Side-chain preferences of an antibody Fv against UPF0235 protein A3B37_02380

The target was the bacterial UPF0235 protein A3B37_02380, or possibly one domain of it. The site covered its N-terminal strands, nearby loops and the end of a helix. Nothing here was measured in a lab: the structures and the effects on binding are all computed predictions.

Target sequence: MKISVAVKTGAREERIEEILPSEYRVSVRERPIAGKANAAVVRALAAYFAVPQSAVSIRTGHTGRRKIIEIHTSP

Starting Fv: VH: EVQLVQSGAEVKKPGESLKISCKGSGYDFSQGNIGWVRQMPGKGLEWMGIIYIFASRIRYSPSFQGQVTISADKSITTAYLQWSSLKASDTAMYYCARLDHQKGFDYWGQGTLVTVSS VL: DIVMTQTPLSSPVTLGQPASISCRSSQSLVDKFGINYLSWLQQRPGQPPRLLIYDASNRASGVPDRFSGSGAGTDFTLKISRVEAEDVGVYYCMQRMQRPYTFGGGTKVEIK

Modelled complex:
């Protein structure tokens, strides 16, 4: 499945909020430095959707706040 | 197997408080989300609100904002719906339902009948 | 709020005959990825609602294949190919495209 994610970096707490079924707000503690924030987003979404981190792929927006993320869920 | 087990039926008077429960089992409760749905006698379904357990966030239907409180206790895998002061118009069946990210509201509790009469 | 309109209100059917239920939404339920956030629920007499169909056309686990959903955007249909006695109850469409989530008024399926 695909979702649109708006990322807040450097947050006090890690948070995931569903705005719409395909639209999420993700807050991570990591700063927007050299993929650290992206790794934290992948980890947080994997935990949220109860999937391995390898099932979570950033498809677009690697350097931007707004990302398209694909989540491979098994039946 | 996924189960949502609700607390038993309640008979109350107007002005009394009430807290009903929905206990989840058979899945990781911290990854689930619990919505509450009202069904007035002989009527259809109304979404009241939802708690996003992982995010620790609550969203109410505008019709129920300020009328009820939704909460959860992760340590006992239980979500709650509560009133500070019941009205006769709160007489209804109340369902909890799990929101699955892919399938939507895929599992439902058995319901809690609340009767409020003077 | 997205208004959900179901027709008919009541659907008496002969055992083994088909039933068809319509649901219309006041706004589009399709997202930018092409997913329609429309569910069909069954409520048998004295029972809680049960998920039948999600994303307009996907059967939930354990739902017989005589149930099928179709449609997109604002117009959706639930079909029961051959009604059985256990299919008696009230059927609701529900949208989760946006909060507040809203339901259709329900369609009572009964055996005549």
């Amino acid at each position: 499945m695909k979702i649109s994610v708006a990322v807040k970096t450097g947050a006090r707490e890690e948070r995931i909020e569903e705005i719409l079924p395909s639209e999420y707000r993700v807050s991570v503690r990591e700063r927007p430095i050299a993929g650290k924030a992206n790794a934290a987003v992948v980890r947080a979404l994997a935990a949220y959707f109860a999937v391995p981190q390898s099932a979570v792929s950033i498809r677009t927006g690697h350097t931007g706040r707004r990302k398209i993320i694909e989540i491979h869920t098994s039946p | 197997e996924v189960q949502l087990v609700q607390s038993g039926a309640e008979v109350k008077k107007p002005g009394e408080s009430l807290k009903i429960s929905c206990k989840g089992s058979g899945y990781d409760f911290s990854q689930g989300n619990i919505g509450w749905v009202r069904q007035m006698p002989g009527k259809g379904l109304e979404w009241m609100g939802i708690i996003y357990i992982f995010a620790s966030r609550i969203r109410y239907s505008p019709s129920f904002q300020g009328q009820v409180t939704i909460s959860a206790d992760k340590s006992i895998t239980t979500a709650y719906l509560q009133w500070s002061s019941l009205k006769a118009s709160d007489t209804a069946m109340y369902y909890c339902a799990r929101l699955d990210h892919q399938k939507g509201f895929d599992y439902w509790g058995q319901g809690t009948l609340v009767t409020v009469s003077s | 709020d997205i208004v959900m309109t179901q027709t008919p209100l009541s659907s008496p059917v002969t055992l083994g005959q088909p039933a068809s239920i319509s649901c219309r939404s006041s706004q589009s339920l399709v997202d930018k990825f092409g997913i329609n956030y429309l569910s069909w629920l069954q409520q048998r007499p004295g029972q809680p609602p049960r998920l039948l169909i999600y994303d307009a056309s996907n059967r939930a686990s354990g739902v017989p294949d005589r149930f099928s959903g179709s449609g997109a955007g604002t117009d959706f249909t639930l079909k029961i190919s051959r009604v059985e006695a256990e299919d008696v109850g009230v059927y609701y469409c529900m949208q989760r495209m946006q909060r507040p989530y809203t339901f259709g008024g329900g369609t009572k399926v009964e055996i005549k």

H: and L: mark the antibody's heavy and light chains, and unprefixed residues belong to the target. Numbering is sequential along each chain.

In the starting model, the heavy chain met the helix end around Tyr48 and the charged strand around Glu17, while light-chain CDR1 covered the Pro21 and Ser22 loop and the first strand. This design was the initial running best, and each trial made one mutation in whichever design then held that place.

Trial 1, L:Arg99Gly in CDR3, was predicted to be harmless but no help, so the running best stood. The arginine had hydrogen-bonded to the Glu18 backbone, whereas glycine made no lasting contact. The salt bridge from H:Arg59 to Glu17 also disappeared, suggesting that neither interaction was decisive in this design.

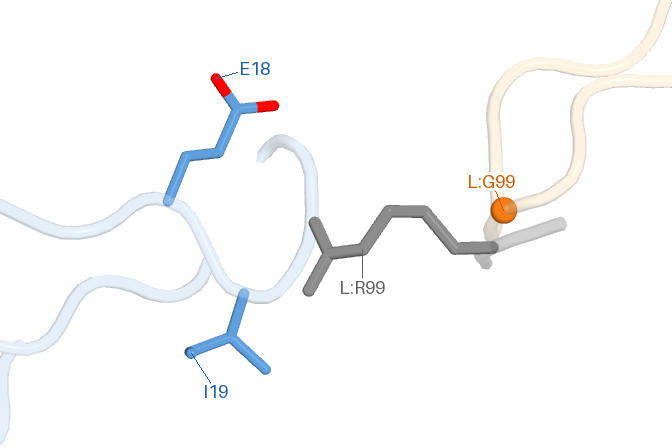
L:Arg99Gly beside Glu18 and Ile19, with the old side chain in gray, the new residue in orange and the target's residues in blue. Throughout, dashed lines are the polar contacts of just the one model drawn; the description keeps to bonds found in a majority of the models.

Trial 2, H:Ala55Tyr in CDR2, was strongly favored by the calculation and became the running best. Alanine had only grazed Arg15 and Ile16, but tyrosine lay against Glu14, Arg15, Ile16 and Tyr48. Its ring probably filled a space between strand and helix that a methyl group could not span.

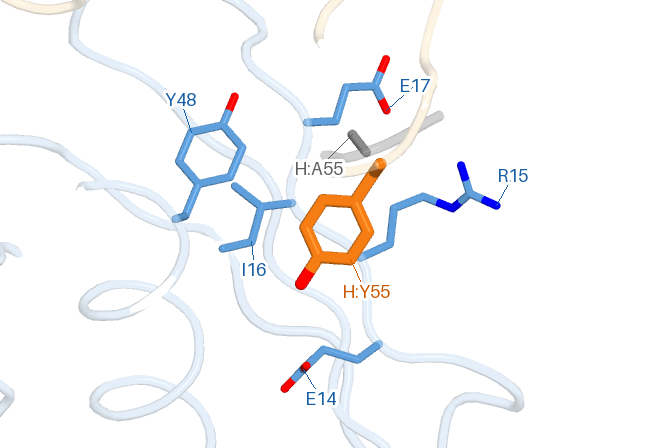
H:Ala55Tyr with Glu14, Arg15, Ile16 and Tyr48.

In trial 3, H:Gln31Ser in CDR1 was predicted to be helpful and was carried forward. Glutamine had hydrogen-bonded to the Ala47 backbone and leaned on Ala50. Serine bonded to the Tyr48 backbone instead, and H:Asp28 took up contact with Ala50. The shorter side chain may have let the loop settle more comfortably against the helix end.

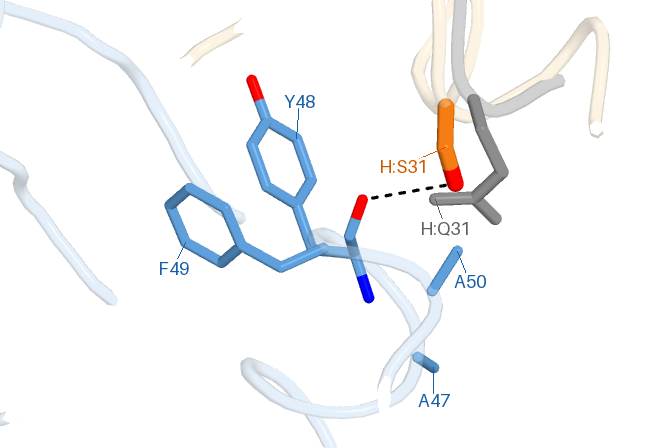
H:Gln31Ser beside Ala47, Tyr48, Phe49 and Ala50.

Trial 4 made H:Tyr55Asn, which the calculation disfavored, so tyrosine stayed. Asparagine formed a hydrogen bond to the Ile16 backbone but gave up the ring's broad packing, and H:Ser31 lost its bond to Tyr48. A small polar contact apparently could not replace that much buried surface.

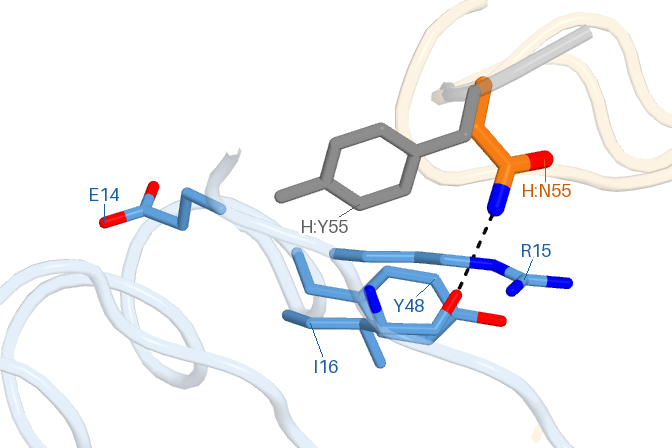
H:Tyr55Asn among Glu14, Arg15, Ile16 and Tyr48.

L:Arg99Tyr, in trial 5, was predicted to be very harmful and was dropped. In the running best, the arginine only brushed Glu18 and Ile19, and tyrosine found no stable partner. Elsewhere, H:Arg57 came against Glu17 and H:Asp28 left Ala50. These modest changes do not explain so large a penalty.

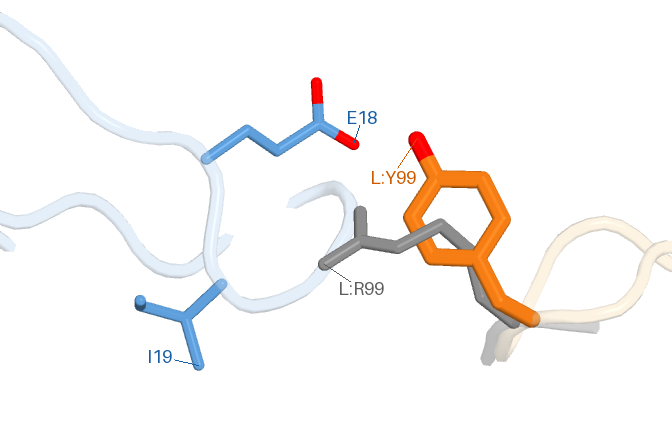
L:Arg99Tyr near Glu18 and Ile19.

Trial 6, H:Arg57Lys in CDR2, came out neutral in the calculation and was not kept. The arginine had sat close to Arg15, another positive charge, while lysine made only glancing contact with Glu17. The swap preserved the charge, which probably left the local electrostatics much the same.

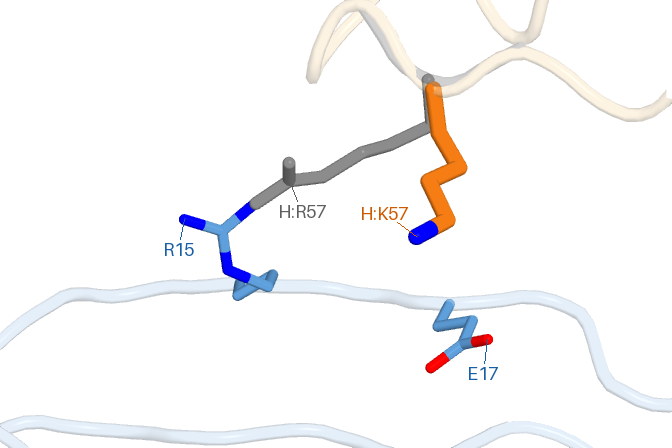
H:Arg57Lys with Arg15 and Glu17.

In trial 7, H:Phe54Tyr in CDR2 was predicted to be harmless, with no gain to displace the running best. Either ring rested against Ala47 and Tyr48. The added hydroxyl found no hydrogen-bond partner on the target, so the shared ring seemed to be doing the work.

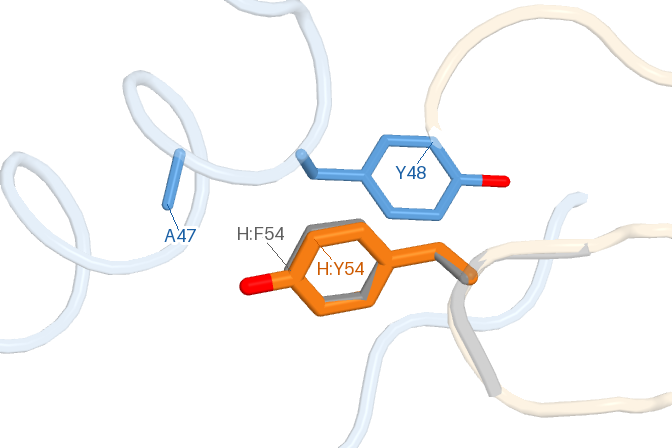
H:Phe54Tyr next to Ala47 and Tyr48.

Trial 8 introduced L:Asp31Met in CDR1 and was disfavored by the calculation, so aspartate remained. Its hydrogen bond to Ser22 was traded for nonpolar contact with Leu20. Although L:Tyr37 picked up a bond to Ser22, H:Tyr52 lost its packing against Glu18. A short polar residue may suit this loop better than a long greasy one.

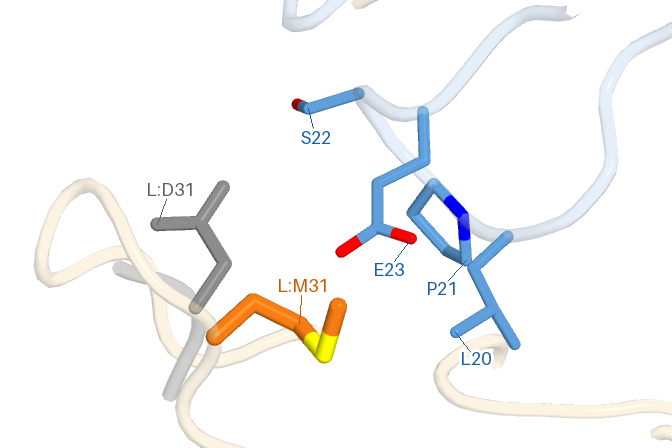
L:Asp31Met alongside Leu20, Pro21, Ser22 and Glu23.

H:His101Thr in CDR3, trial 9, was predicted to make little difference and was set aside. Histidine had touched Tyr48 and Phe49, whereas threonine touched Met1 and Phe49. Glu18 gained a salt bridge from L:Arg99 and a hydrogen bond from L:Tyr101, which perhaps offset the loss of the ring.

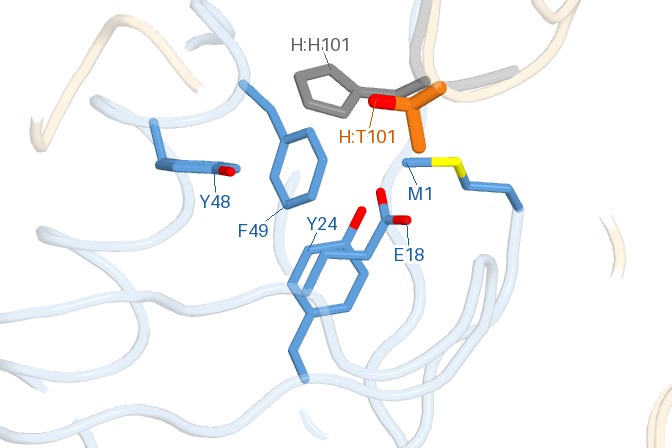
H:His101Thr with Met1, Glu18, Tyr24, Tyr48 and Phe49.

Trial 10, H:Tyr52Ala in CDR2, was predicted to be harmful and was discarded. Tyrosine had lain against Glu18, but alanine kept no regular contact with the target, and the bond from H:Ser31 to Tyr48 went too. The ring may both cover Glu18 and help position the neighboring loop.

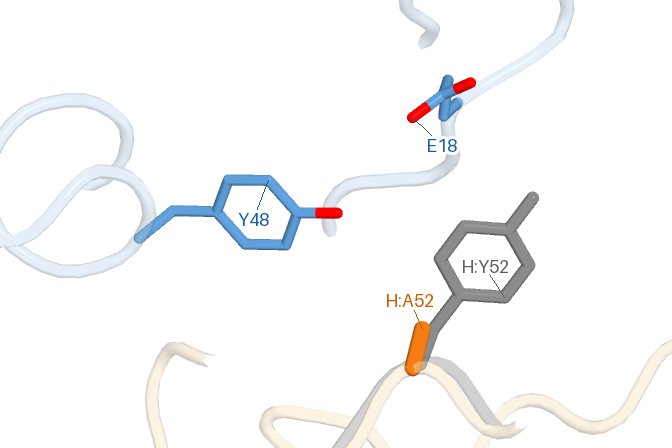
H:Tyr52Ala near Glu18 and Tyr48.

In trial 11, H:Tyr55Leu was disfavored by the calculation, leaving the running best unchanged. Leucine still reached Ile16 and Tyr48 but not Glu14 or Arg15. H:Asp28, H:Ser31 and H:Tyr52 also lost their respective contacts with Ala50, Tyr48 and Glu18. Hydrophobicity alone seemed insufficient without tyrosine's length and flat face.

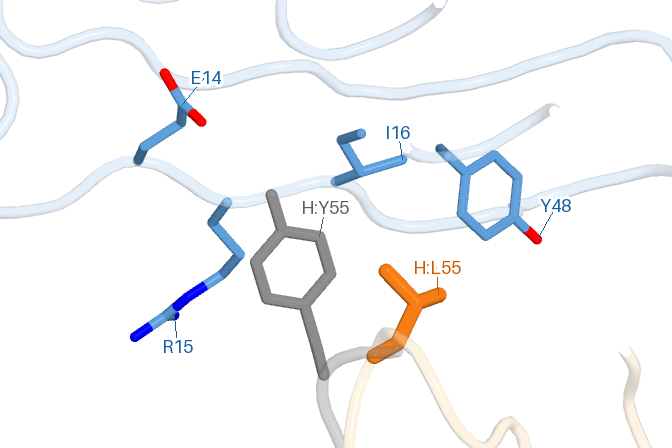
H:Tyr55Leu amid Glu14, Arg15, Ile16 and Tyr48.

Trial 12 made H:Arg57Asp, which was predicted to be helpful and gave the new running best. Reversing the charge turned a close approach between positive groups into a salt bridge with Arg15, the likeliest source of the gain. In addition, H:Tyr52 formed a hydrogen bond to Glu18, while H:His101 reached Met1 and bonded to Tyr24.

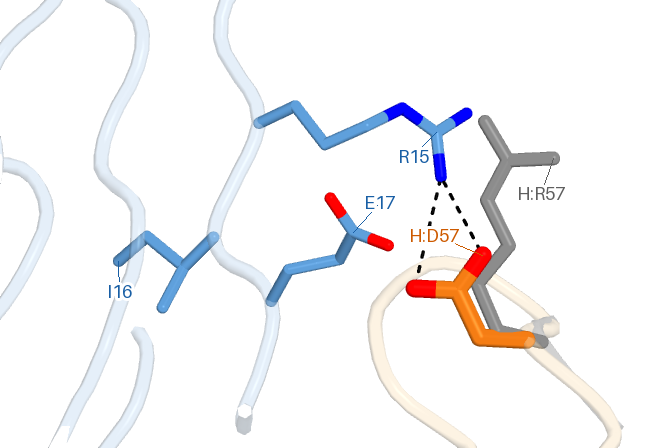
H:Arg57Asp beside Arg15, Ile16 and Glu17.

H:Tyr52Phe, in trial 13, was predicted to be harmless but no better, so tyrosine was retained. Phenylalanine kept the packing against Glu18 while losing the hydrogen bond to it. Taken with the alanine result, this suggested that the ring mattered more than its hydroxyl.

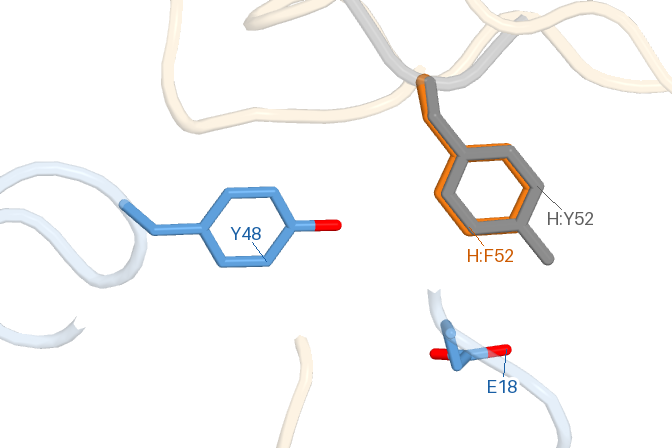
H:Tyr52Phe with Glu18 and Tyr48.

Trial 14, H:His101Leu, was neither favored nor disfavored by the calculation, and histidine stayed. Leucine gave up the Tyr24 hydrogen bond and the Tyr48 contact, nestling against Met1, Tyr24, Phe49 and Ile71, while H:Ser31 gained contact with Phe49. This largely nonpolar patch appeared to accept extra packing in exchange for a polar bond.

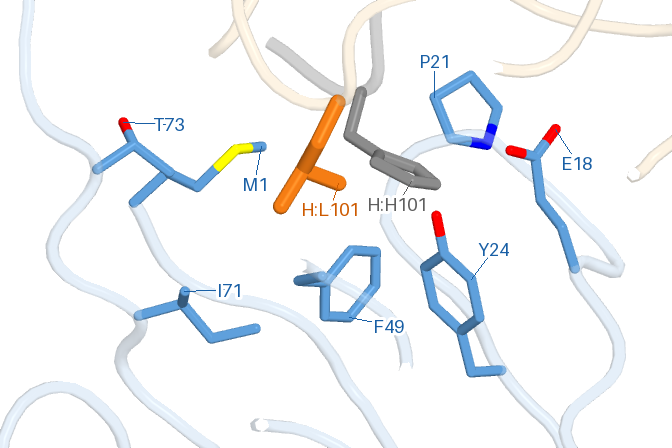
H:His101Leu among Met1, Tyr24, Phe49 and Ile71.

In trial 15, H:Tyr55Arg was predicted to be very harmful and was rejected. Arginine abandoned the strand for Tyr48, lying against it and bonding to its backbone and side chain, and the Fv shifted on the target. H:Phe54 replaced H:Asp28 at Ala50 and L:Met97 reached Leu20, but H:Ser31 and H:Tyr52 lost their hydrogen bonds. A flexible cation was probably a poor substitute for a ring beside Arg15.

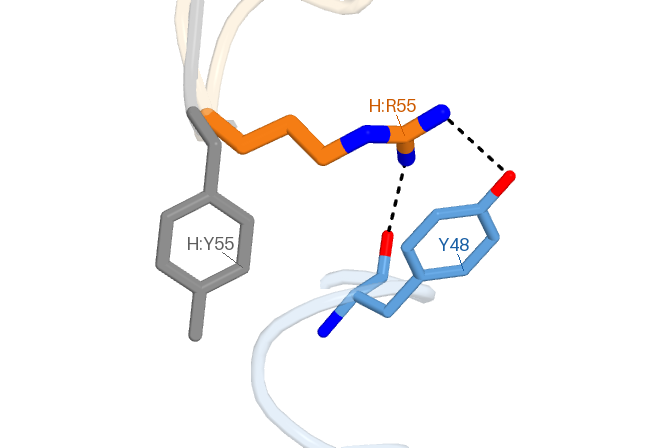
H:Tyr55Arg at Tyr48, with the previous binder superimposed on the new pose.

Trial 16, L:Phe33Tyr in CDR1, was predicted to be neutral and was not adopted. Both rings sat against Lys2, Ile3, Ser22 and Ile68, and tyrosine added a hydrogen bond to Ser4. That bond may have done little more than repay the cost of taking the hydroxyl out of water.

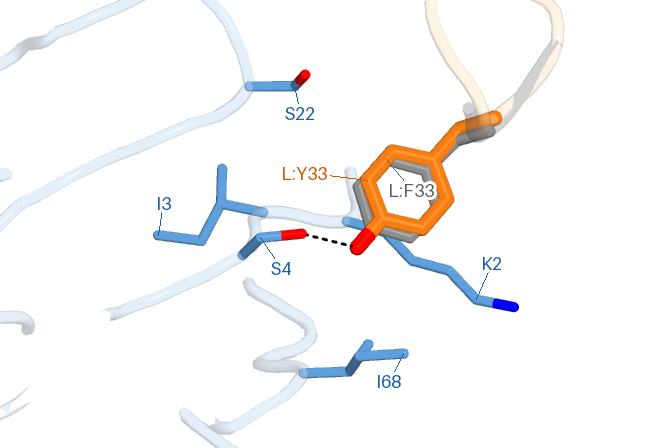
L:Phe33Tyr with Lys2, Ile3, Ser4, Ser22 and Ile68.

H:Tyr52Glu, trial 17, was disfavored by the calculation and left behind. Glutamate bonded to Tyr48 but put a negative charge beside Glu18, where tyrosine had packed and hydrogen-bonded. H:Tyr55 gained a bond to the Ile16 backbone while leaving Glu14, and H:Asp28 and H:Ser31 lost their contacts at the helix end. Repulsion and the missing ring could both have contributed.

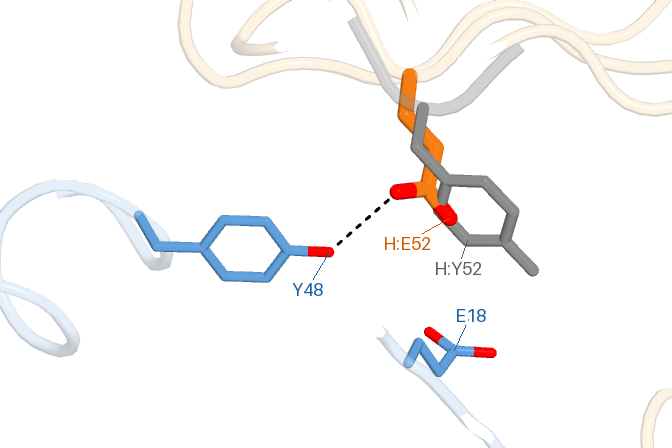
H:Tyr52Glu beside Glu18 and Tyr48.

Trial 18 made H:Asn33Tyr in CDR1, which the calculation strongly disfavored, so the running best held. Asparagine had made no consistent target contact, while tyrosine hydrogen-bonded to Glu18 and Tyr48 and pressed against the latter. H:Tyr52 also met Tyr48, and H:Tyr55 bonded to the Ile16 backbone. However, H:Asp28 left Ala50, and the bonds from H:Ser31 to Tyr48 and H:Tyr52 to Glu18 broke. The added bulk probably disturbed neighbors that already fitted well.

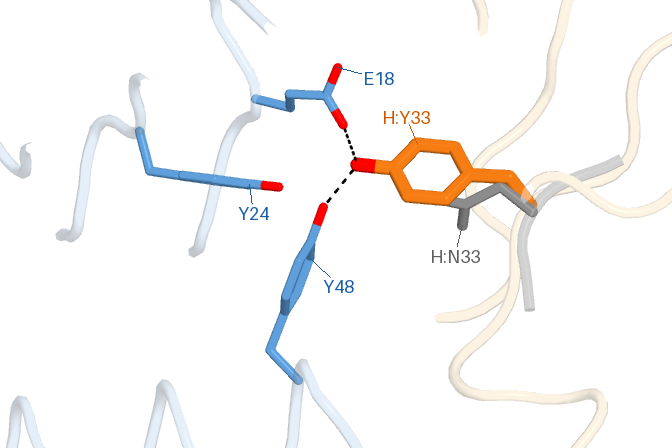
H:Asn33Tyr with Glu18, Tyr24 and Tyr48.

The best design overall was H:Gln31Ser/H:Ala55Tyr/H:Arg57Asp. The calculation favored it over the start by a wide margin, and its interface was predicted with confidence.

Final Fv: VH: EVQLVQSGAEVKKPGESLKISCKGSGYDFSSGNIGWVRQMPGKGLEWMGIIYIFYSDIRYSPSFQGQVTISADKSITTAYLQWSSLKASDTAMYYCARLDHQKGFDYWGQGTLVTVSS VL: DIVMTQTPLSSPVTLGQPASISCRSSQSLVDKFGINYLSWLQQRPGQPPRLLIYDASNRASGVPDRFSGSGAGTDFTLKISRVEAEDVGVYYCMQRMQRPYTFGGGTKVEIK

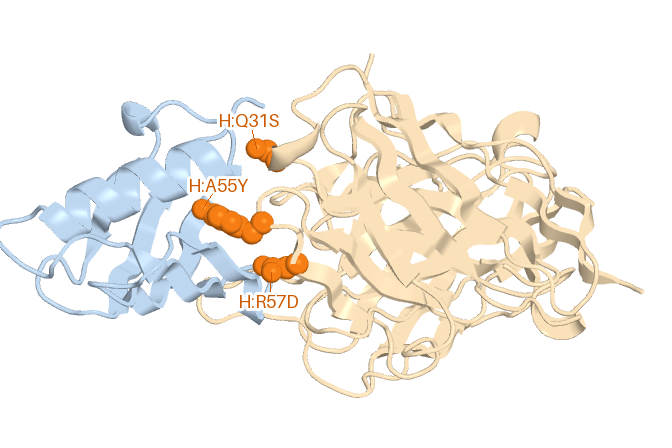
The final complex, with the target in pale blue, the Fv in pale orange and the H:Gln31Ser/H:Ala55Tyr/H:Arg57Asp side chains as orange spheres.

For this target, the predictions most clearly favored a tyrosine at H:55, spanning from the Glu14 to Ile16 stretch across to Tyr48. They also favored an aspartate at H:57 facing Arg15, and a small hydrogen-bonding serine at H:31 against the helix end. Aromatic rings supplied packing at H:52 against Glu18, at H:54 against Ala47 and Tyr48, and at L:33 against the first strand, with phenylalanine and tyrosine about equal at each. Aspartate was preferred to methionine at L:31 beside Ser22, while H:101 accepted histidine, threonine or leucine near Met1 and Phe49. The final model also paired H:Arg59 with Glu17, H:Gln102 with Thr73, L:Lys32 with Ser4 and L:Tyr37 with Pro21, although those positions were never varied.

The predictions argued against small, aliphatic or cationic replacements at H:55, alanine or an acid at H:52, a positive charge at H:57, and tyrosine at H:33 or L:99. Extra hydrogen bonds were not enough in themselves, and several disfavored variants gained them while losing the H:Asp28 or H:Ser31 contacts at the helix end. The favored mutations improved local shape or charge pairing while leaving the surrounding fit intact.